# Side-chain changes in a minibinder for a bacterial histidine phosphatase family protein

A glutamate flanked by leucines, on a strand whose backbone is open to pairing, marks the binding site on this bacterial histidine phosphatase family protein. The designed partner is a 67-residue minibinder. All structures and binding effects here are model predictions, and experiments might show otherwise.

Target sequence: MTKLYLVRHGQDAGHSHENNDPGLSELGHQQAAEMAATLAPLGPLSVIVSPLCRTRETAQPLETAWNVAGDVVPAIREIPSPSNELDQRRQWLRRTMAGTWNDIAQTEPWLLPWRQALLDTLLGAQQDTVVVSHFVAINVAVGSAQNDGRLTLFRPNNCSITIMETDGTNLSLLELGEALETEVG

Starting binder sequence: QRLRLLERRPAKINDFYGNELPGVRARVVFPETGIKAWAGVPADNPEEITEEELLARFRRQLAALNR

Backbone model:
């Protein structure tokens, strides 16, 4: 059994028309440092990180503590969007996150390869690994373990740690990371 | 379904936009499966929220995993 420590990136500095891949805010850097302090005693472990700036910056305090460089893995990136235009992306994402993978199979099947590549990456881990990724990606992993096709099962906080394990065929959920209350209308 | 409270403490809770709110950070377990969960629960008076209210909020928050 291989353990996976799924970390949602720290708070970003905010997207704009001028910067579609921001790094972390000041709070985000603090969150990343606290996450690293929590995980540091467990390692050094393998680290994989999404290519986005906010995920790479989130991994840095842990990489420093363990004196390792995380592997950049495109498969654990943010769910791809049909548009880079900020308002269209936000609107699409809000609608999509409210749905299910069954809906997506019918309406946007181009997303299914991304989902499968993400799951294949997690299932293929050969040793205990820290996975620095994103809100939707973490929900895909938890949904797979729970046999639940909803895109949003819980709302992991920035730098929360969701603990899963794999035998190479299945994912199992051990502990959900800290999450926001979801009962906002 | 049952949740059991493992620990709680007052903490600042960040919402989706990163705003800091007063609240409680807590850890629970689903006894039937052994699955654990952390959650932050905003509350104006963190020390006054009862265990019953805290667990009720967790149940709503984690309802998706109730299957």
């Amino acid at each position: 059994m291989t353990k996976l420590y799924l970390v949602r990136h720290g708070q970003d500095a905010g997207h704009s028309h001028e910067n579609n891949d921001p790094g972390l805010s000041e709070l985000g850097h603090q969150q990343a440092a606290e996450m690293a302090a929590t995980l540091a005693p467990l390692g050094p472990l393998s680290v994989i990180v999404s290519p986005l700036c906010r995920t790479r910056e989130t991994a840095q305090p842990l990489e420093t503590a363990w004196n390792v460089a995380g592997d950049v893995v495109p498969a654990i990136r943010e769910i791809p969007s049909p548009s880079n235009e900020l308002d269209q992306r936000r609107q699409w994402l809000r609608r999509t996150m409210a749905g299910t993978w069954n809906d997506i199979a019918q309406t946007e099947p181009w997303l299914l390869p991304w989902r499968q590549a993400l799951l294949d990456t997690l299932l293929g881990a050969q040793q205990d690994t820290v996975v620095v990724s994103h809100f939707v990606a973490i929900n895909v992993a938890v949904g797979s373990a729970q046999n639940d096709g909803r895109l949003t099962l819980f709302r992991p906080n920035n730098c929360s740690i969701t603990i899963m394990e794999t035998d190479g065929t299945n994912l199992s959920l051990l502990e959900l990371g800290e999450a926001l209350e979801t009962e906002v209308g | 379904q049952r949740l059991r409270l493992l620990e709680r403490r007052p903490a600042k809770i960040n919402d989706f936009y990163g705003n800091e709110l007063p609240g409680v950070r807590a850890r629970v377990v689903f006894p039937e499966t052994g699955i654990k969960a952390w959650a932050g629960v905003p509350a104006d008076n963190p020390e006054e929220i009862t265990e019953e209210e805290l667990l009720a909020r967790f149940r709503r928050q984690l309802a998706a995993l109730n299957r």

That glutamate is the target's E175. The binder's third strand runs alongside it, with K36 and W38 forming backbone hydrogen bonds to the target strand. Binder residues R27, R25 and R57 form salt bridges with target E175, E178 and E181, respectively, while the binder's helix meets target L153, L176 and A179. Each step alters the parent sequence, meaning the best design so far, and is compared with it.

## Step 1: K36R

With K36R, predicted affinity is higher. This third-strand position keeps its backbone hydrogen bonds to target L174 and L176 and still lies against E175, but arginine adds a salt bridge to that glutamate. Its longer, broader tip probably reaches the carboxylate more readily. The change is carried forward.

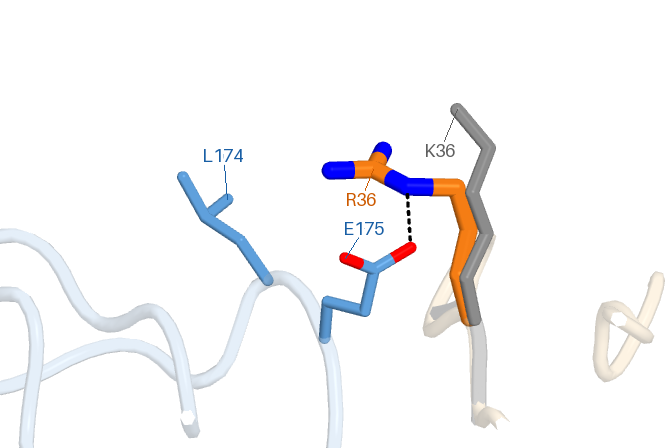
K36R beside target L174 and E175, with the old side chain in gray, the new one in orange and target residues in blue. Dashes in these pictures mark polar contacts in a single prediction; a bond that most other predictions lack is treated as absent in the text.

## Step 2: R25N

The R25N variant ranks far worse and is dropped. In the second strand, R25 rests against target E178 and forms a salt bridge with it, whereas the short, neutral asparagine hardly reaches it. Binder R57 also loses its packing against target E181. Position 25 appears to need both length and positive charge.

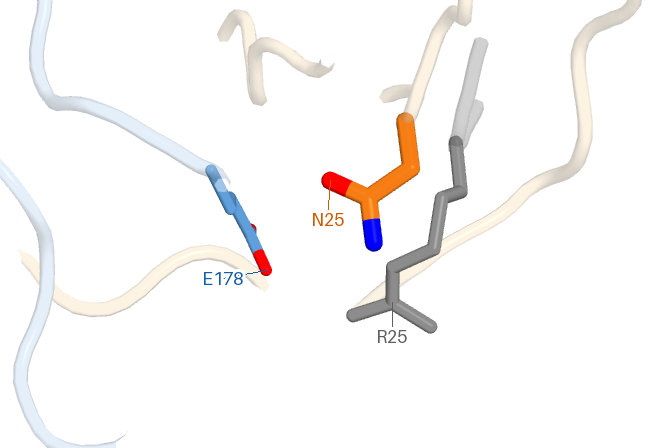
R25N and target E178.

## Step 3: A64D

A64D leaves computed binding about the same. This helix position retains its backbone hydrogen bond to target R150, and aspartate exchanges alanine's contact with target L153 for a salt bridge to R150. Binder R57 no longer lies against target E181. The gain and losses may cancel, and the parent sequence keeps alanine.

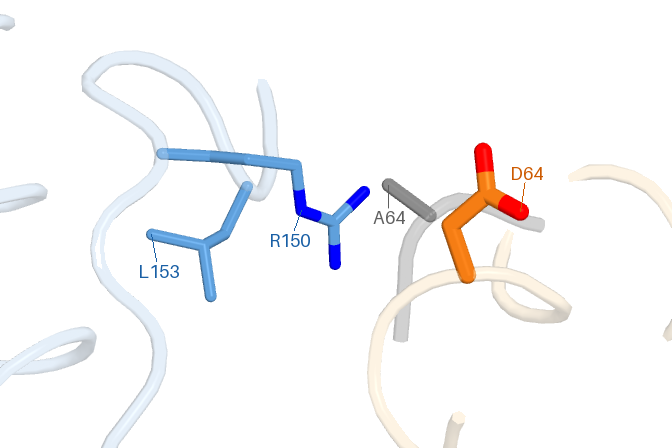
A64D with target R150 and L153.

## Step 4: R27I

Predicted affinity is far lower with R27I. In the parent sequence, R27 reaches from the second strand to form a salt bridge with target E175. Isoleucine cannot pair with a charge, which is a plausible cause, although the variant cannot be placed reliably enough to read its contacts. Arginine stays.

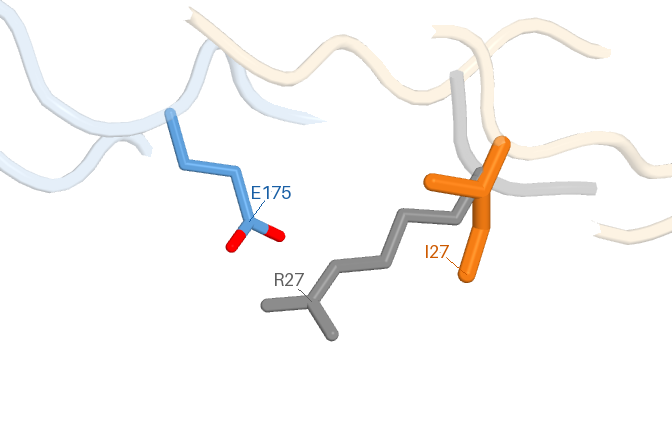
R27I and target E175.

## Step 5: Q61L

Q61L is predicted to bind more tightly. Leucine gives up glutamine's hydrogen bond to the backbone of target A179 but stays in contact with A179 and E181. Elsewhere, binder W38 gains a backbone hydrogen bond to A179, and binder P42 settles against target L180. A nonpolar helix residue may leave the target's backbone free to pair with the third strand. L61 joins the parent sequence.

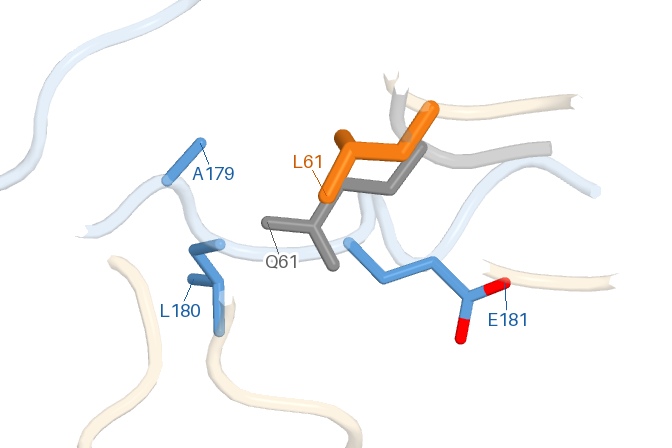
Q61L with target A179, L180 and E181.

## Step 6: F16S

The ranking is essentially unchanged by F16S, which is not adopted. The phenylalanine, in a binder loop, only grazes target Q11, and serine makes similarly faint contact with target L180. Neither side chain seems to contribute much to the interface.

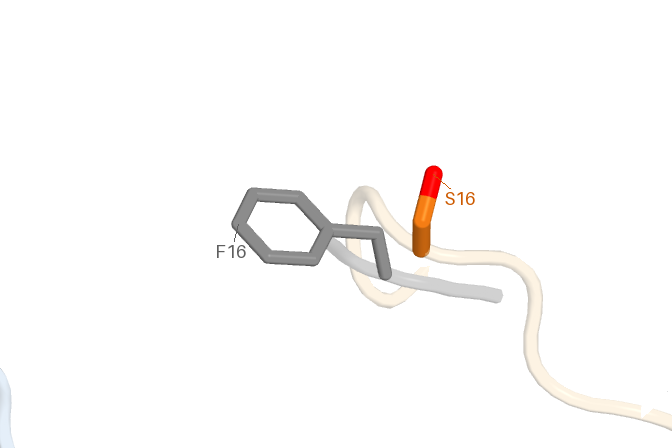
F16S, with no target residue close enough to be drawn.

## Step 7: R25K and A64K

When R25K and A64K are made together, computed binding goes up. K25 preserves the packing and salt bridge with target E178. K64 keeps alanine's backbone hydrogen bond to target R150 and its contact with L153, and now also lies along R150 and hydrogen-bonds to the backbone of target T152. The new contacts belong to position 64, but this step alone cannot divide the credit. Both changes are carried forward.

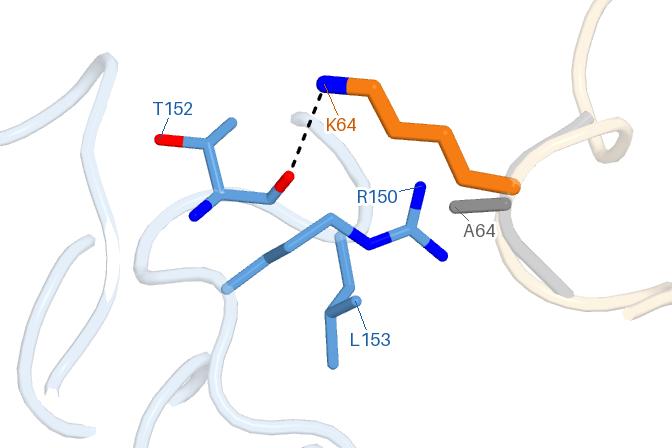
A64K with target R150, T152 and L153.

## Step 8: L65A

L65A makes a much poorer predicted binder. Near the end of the helix, leucine spans target L153 and L176, while alanine contacts L153 and F154 and no longer reaches L176. The side chain of binder K64 also loses its contacts with target R150, T152 and L153. Leucine is retained, and its bulk probably seats the helix on this hydrophobic patch.

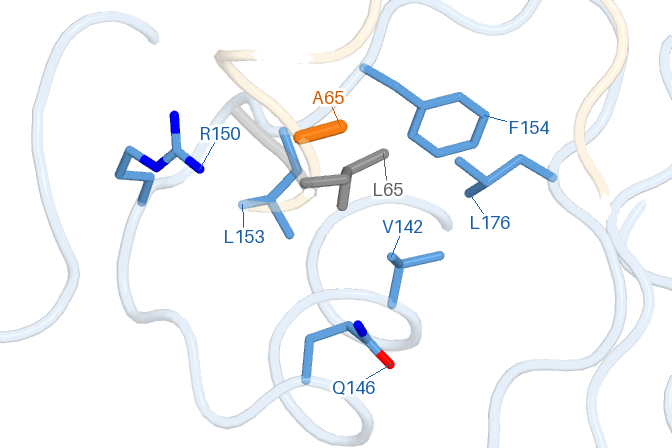
L65A among target V142, Q146, R150, L153, F154 and L176.

## Step 9: N14Q and A39V

The combination of N14Q and A39V ranks far worse. In the first strand, position 14 trades a marginal contact with target L180 for a hydrogen bond to target Q31. In the third, A39 only skims target E178 and A179, whereas valine presses against E181. Meanwhile, binder L61 loses contact with A179, and binder K64 loses its packing with target R150 and its bond to T152. These losses may outweigh the gains, though this step cannot assign them to either change. Neither is kept.

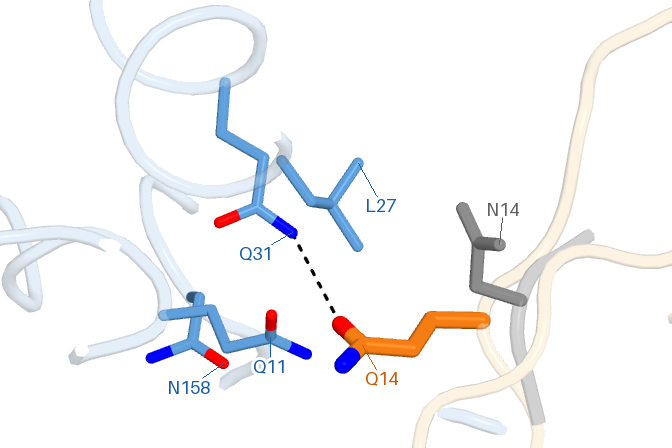
N14Q with target Q11, L27, Q31 and N158.

## Step 10: E20Q

E20Q is predicted to bind more weakly, so glutamate remains. Neither residue makes a lasting contact with the target from this second-strand position, and the contacts do not explain the result.

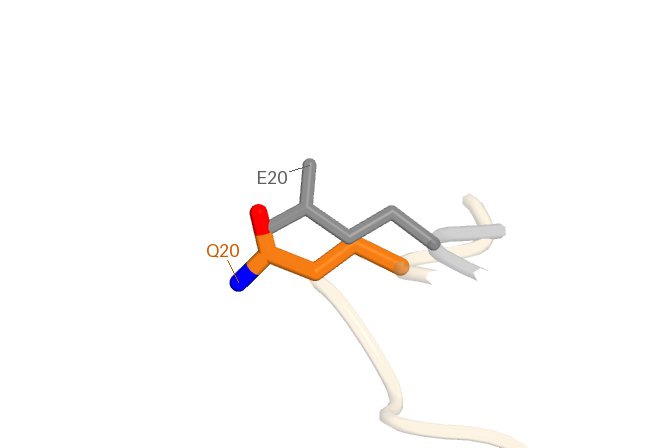
E20Q, with no target residue near enough to be shown.

## Step 11: F16S

In the current parent sequence, F16S again leaves predicted affinity about level. Phenylalanine brushes target L180, and serine brushes both L180 and E183. The similar outcome in two backgrounds suggests that this loop position is peripheral. F16 stays.

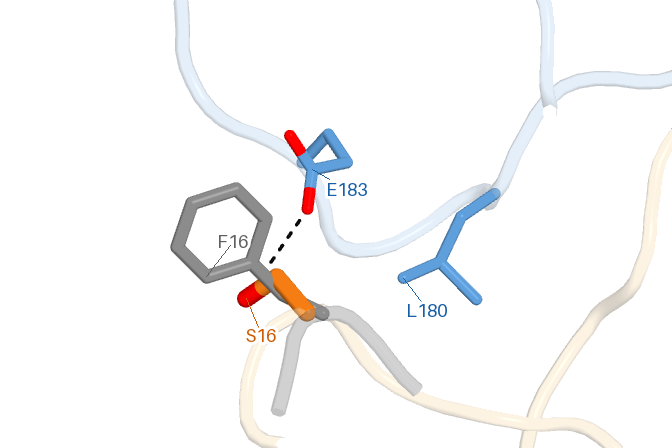
F16S with target L180 and E183.

## Step 12: A39V

With A39V alone, computed binding goes down sharply. Valine has only glancing contact with target E178 and A179, as alanine does, and with E181. The larger differences are in the binder's helix: L61 loses target A179, and K64 loses its packing and backbone bond with target R150, although L65 gains a backbone bond to R150 and contact with target F154.

The branched side chain may disturb how the helix sits beside the strand. A39V is discarded, and it could by itself account for the loss in step 9.

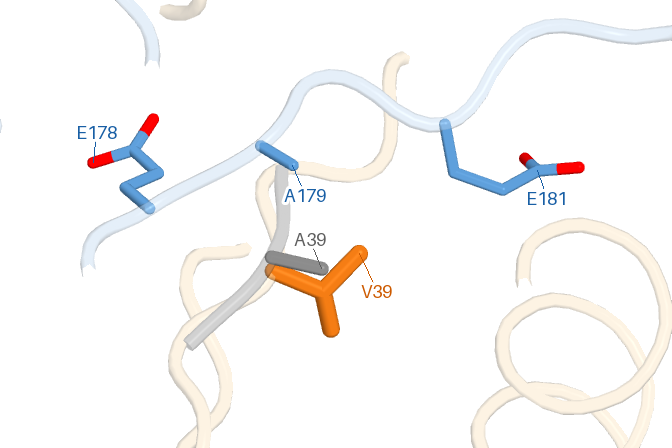
A39V with target E178, A179 and E181.

## Step 13: K64A

The reversion K64A ranks worse. Alanine holds the backbone bond to target R150 and the contact with L153, but lacks lysine's packing along R150 and its hydrogen bond to target T152. A new contact between binder L61 and target L180 apparently does not compensate. Because K25 is unchanged, this step isolates a predicted benefit of K64, which is kept.

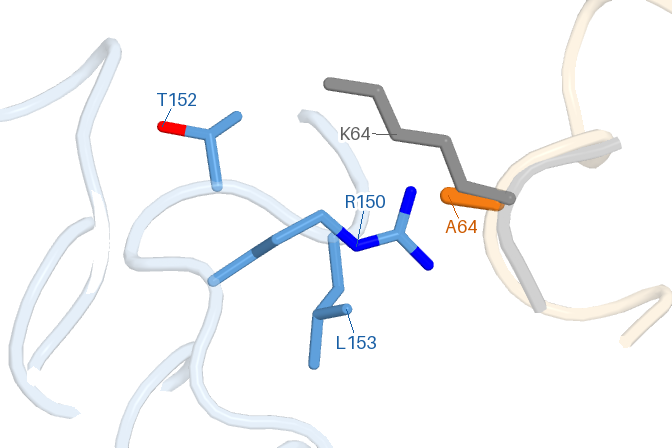
K64A with target R150, T152 and L153.

## Step 14: A37G

A37G is predicted to bind far more weakly. The alanine methyl group, in the third strand, sits against target L176, and the glycine variant yields no trustworthy bound arrangement. Removing the methyl probably costs a hydrophobic contact and may also loosen the strand that pairs with the target. The parent sequence stands.

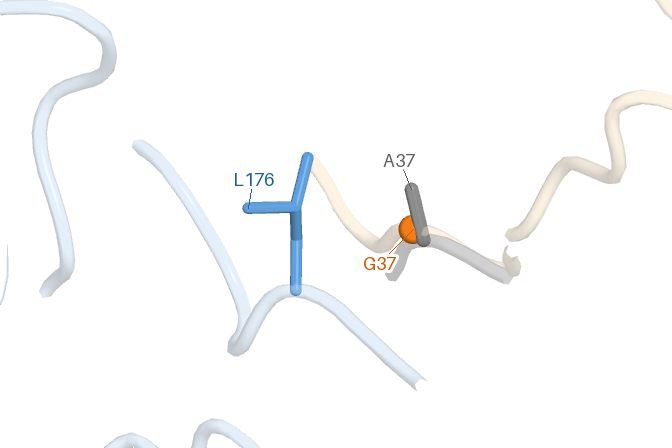
A37G and target L176.

## Step 15: R36L

After R36L, predicted affinity is much lower. Leucine maintains the backbone bonds to target L174 and L176 and still rests on E175, but the salt bridge is gone. Binder W38 loses its backbone bond to L176, while binder L61 gains contact with target L180. Together with step 1, this suggests that position 36 is best served by a positive charge that reaches E175. R36 is retained.

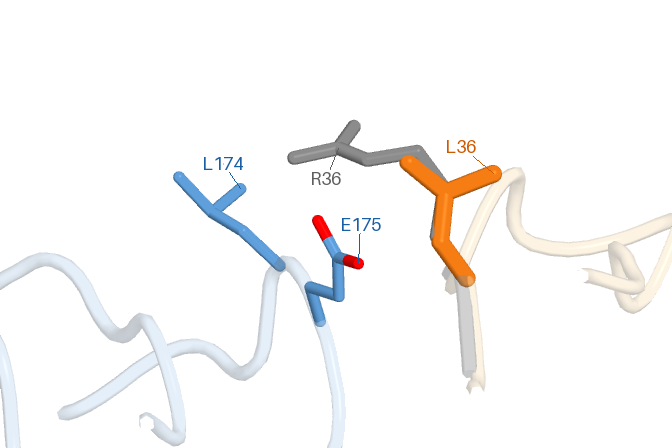
R36L beside target L174 and E175.

## Step 16: R60A

R60A gives a far poorer predicted binder and is set aside. From the helix, R60 forms a salt bridge with target E181, whereas alanine has no persistent target contact. Binder K64 also loses its hydrogen bond to target T152. Although binder R57 pairs with E181 too, it does not appear to make R60 dispensable.

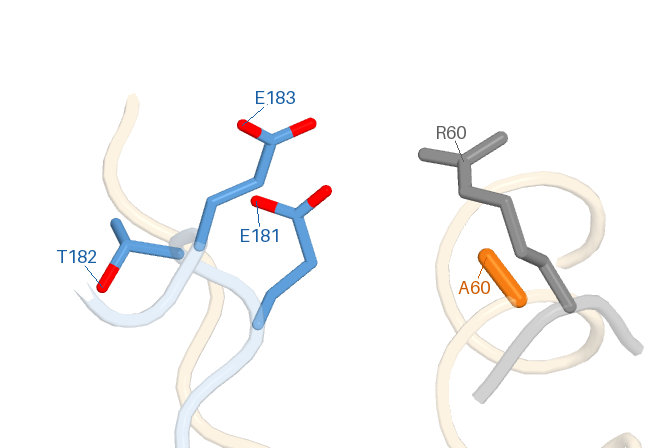
R60A with target E181, T182 and E183.

## Step 17: A39W and G40I

Together, A39W and G40I send computed binding steeply down. In the parent sequence, A39 lies at the fringe of target E178 and A179, and G40 forms backbone hydrogen bonds with A179 and E181. The variant's placement is too uncertain to describe new contacts. Bulky side chains plausibly obstruct the close backbone pairing, but their separate effects are unknown. Neither change is adopted.

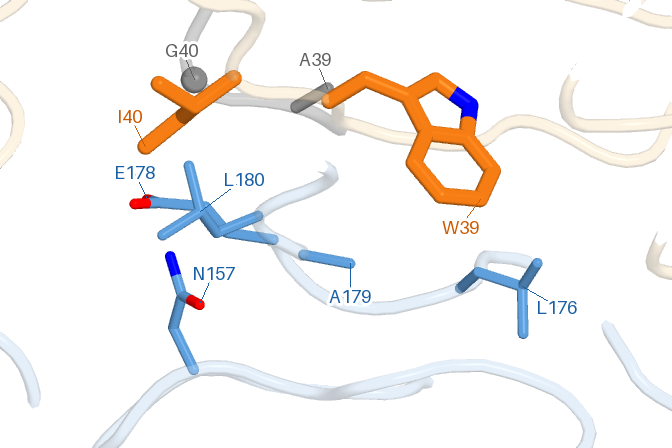
A39W and G40I with target N157, L176, E178, A179 and L180.

## The design with R25K, K36R, Q61L and A64K

The best design overall is the parent sequence established in step 7. It ranks far better than the starting binder, and its interface is predicted with confidence.

Final binder sequence: QRLRLLERRPAKINDFYGNELPGVKARVVFPETGIRAWAGVPADNPEEITEEELLARFRRLLAKLNR

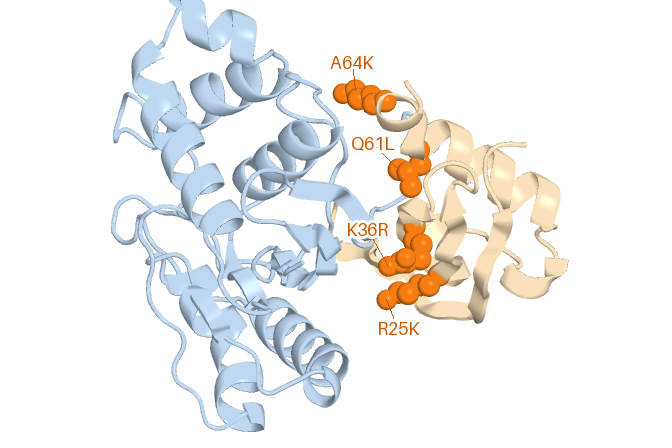
The final complex, with the target in pale blue, the binder in pale orange and the side chains changed by R25K, K36R, Q61L and A64K as orange spheres.

## What this target wants from a binder

The predictions favor a binder strand that pairs with the target's backbone from L174 to E181, here through R36, W38 and G40. Along that strand, binder I35, A37 and P42 meet target L173, L176 and L180, respectively, and W38 lies across E175 and E178. Alanine is preferred to glycine at position 37 and to valine at 39.

Around the strand, the predictions favor long, positively charged side chains facing the target's glutamates: arginine at binder positions 27 and 36 for E175, arginine or lysine at 25 for E178, and arginine at 60, alongside R57, for E181. The binder's helix does best with leucine at 61 against target A179, lysine at 64 reaching the backbone of target T152, and leucine at 65 covering target L153 and L176.

The changes to avoid, by these predictions, are neutral replacements at binder positions 25, 27, 36 and 60, smaller side chains at 37 and 65, and added bulk at 39, alone or together with 40. Loop position 16 tolerates serine, whereas position 20 is better left as glutamate than changed to glutamine, despite having no lasting contact with the target.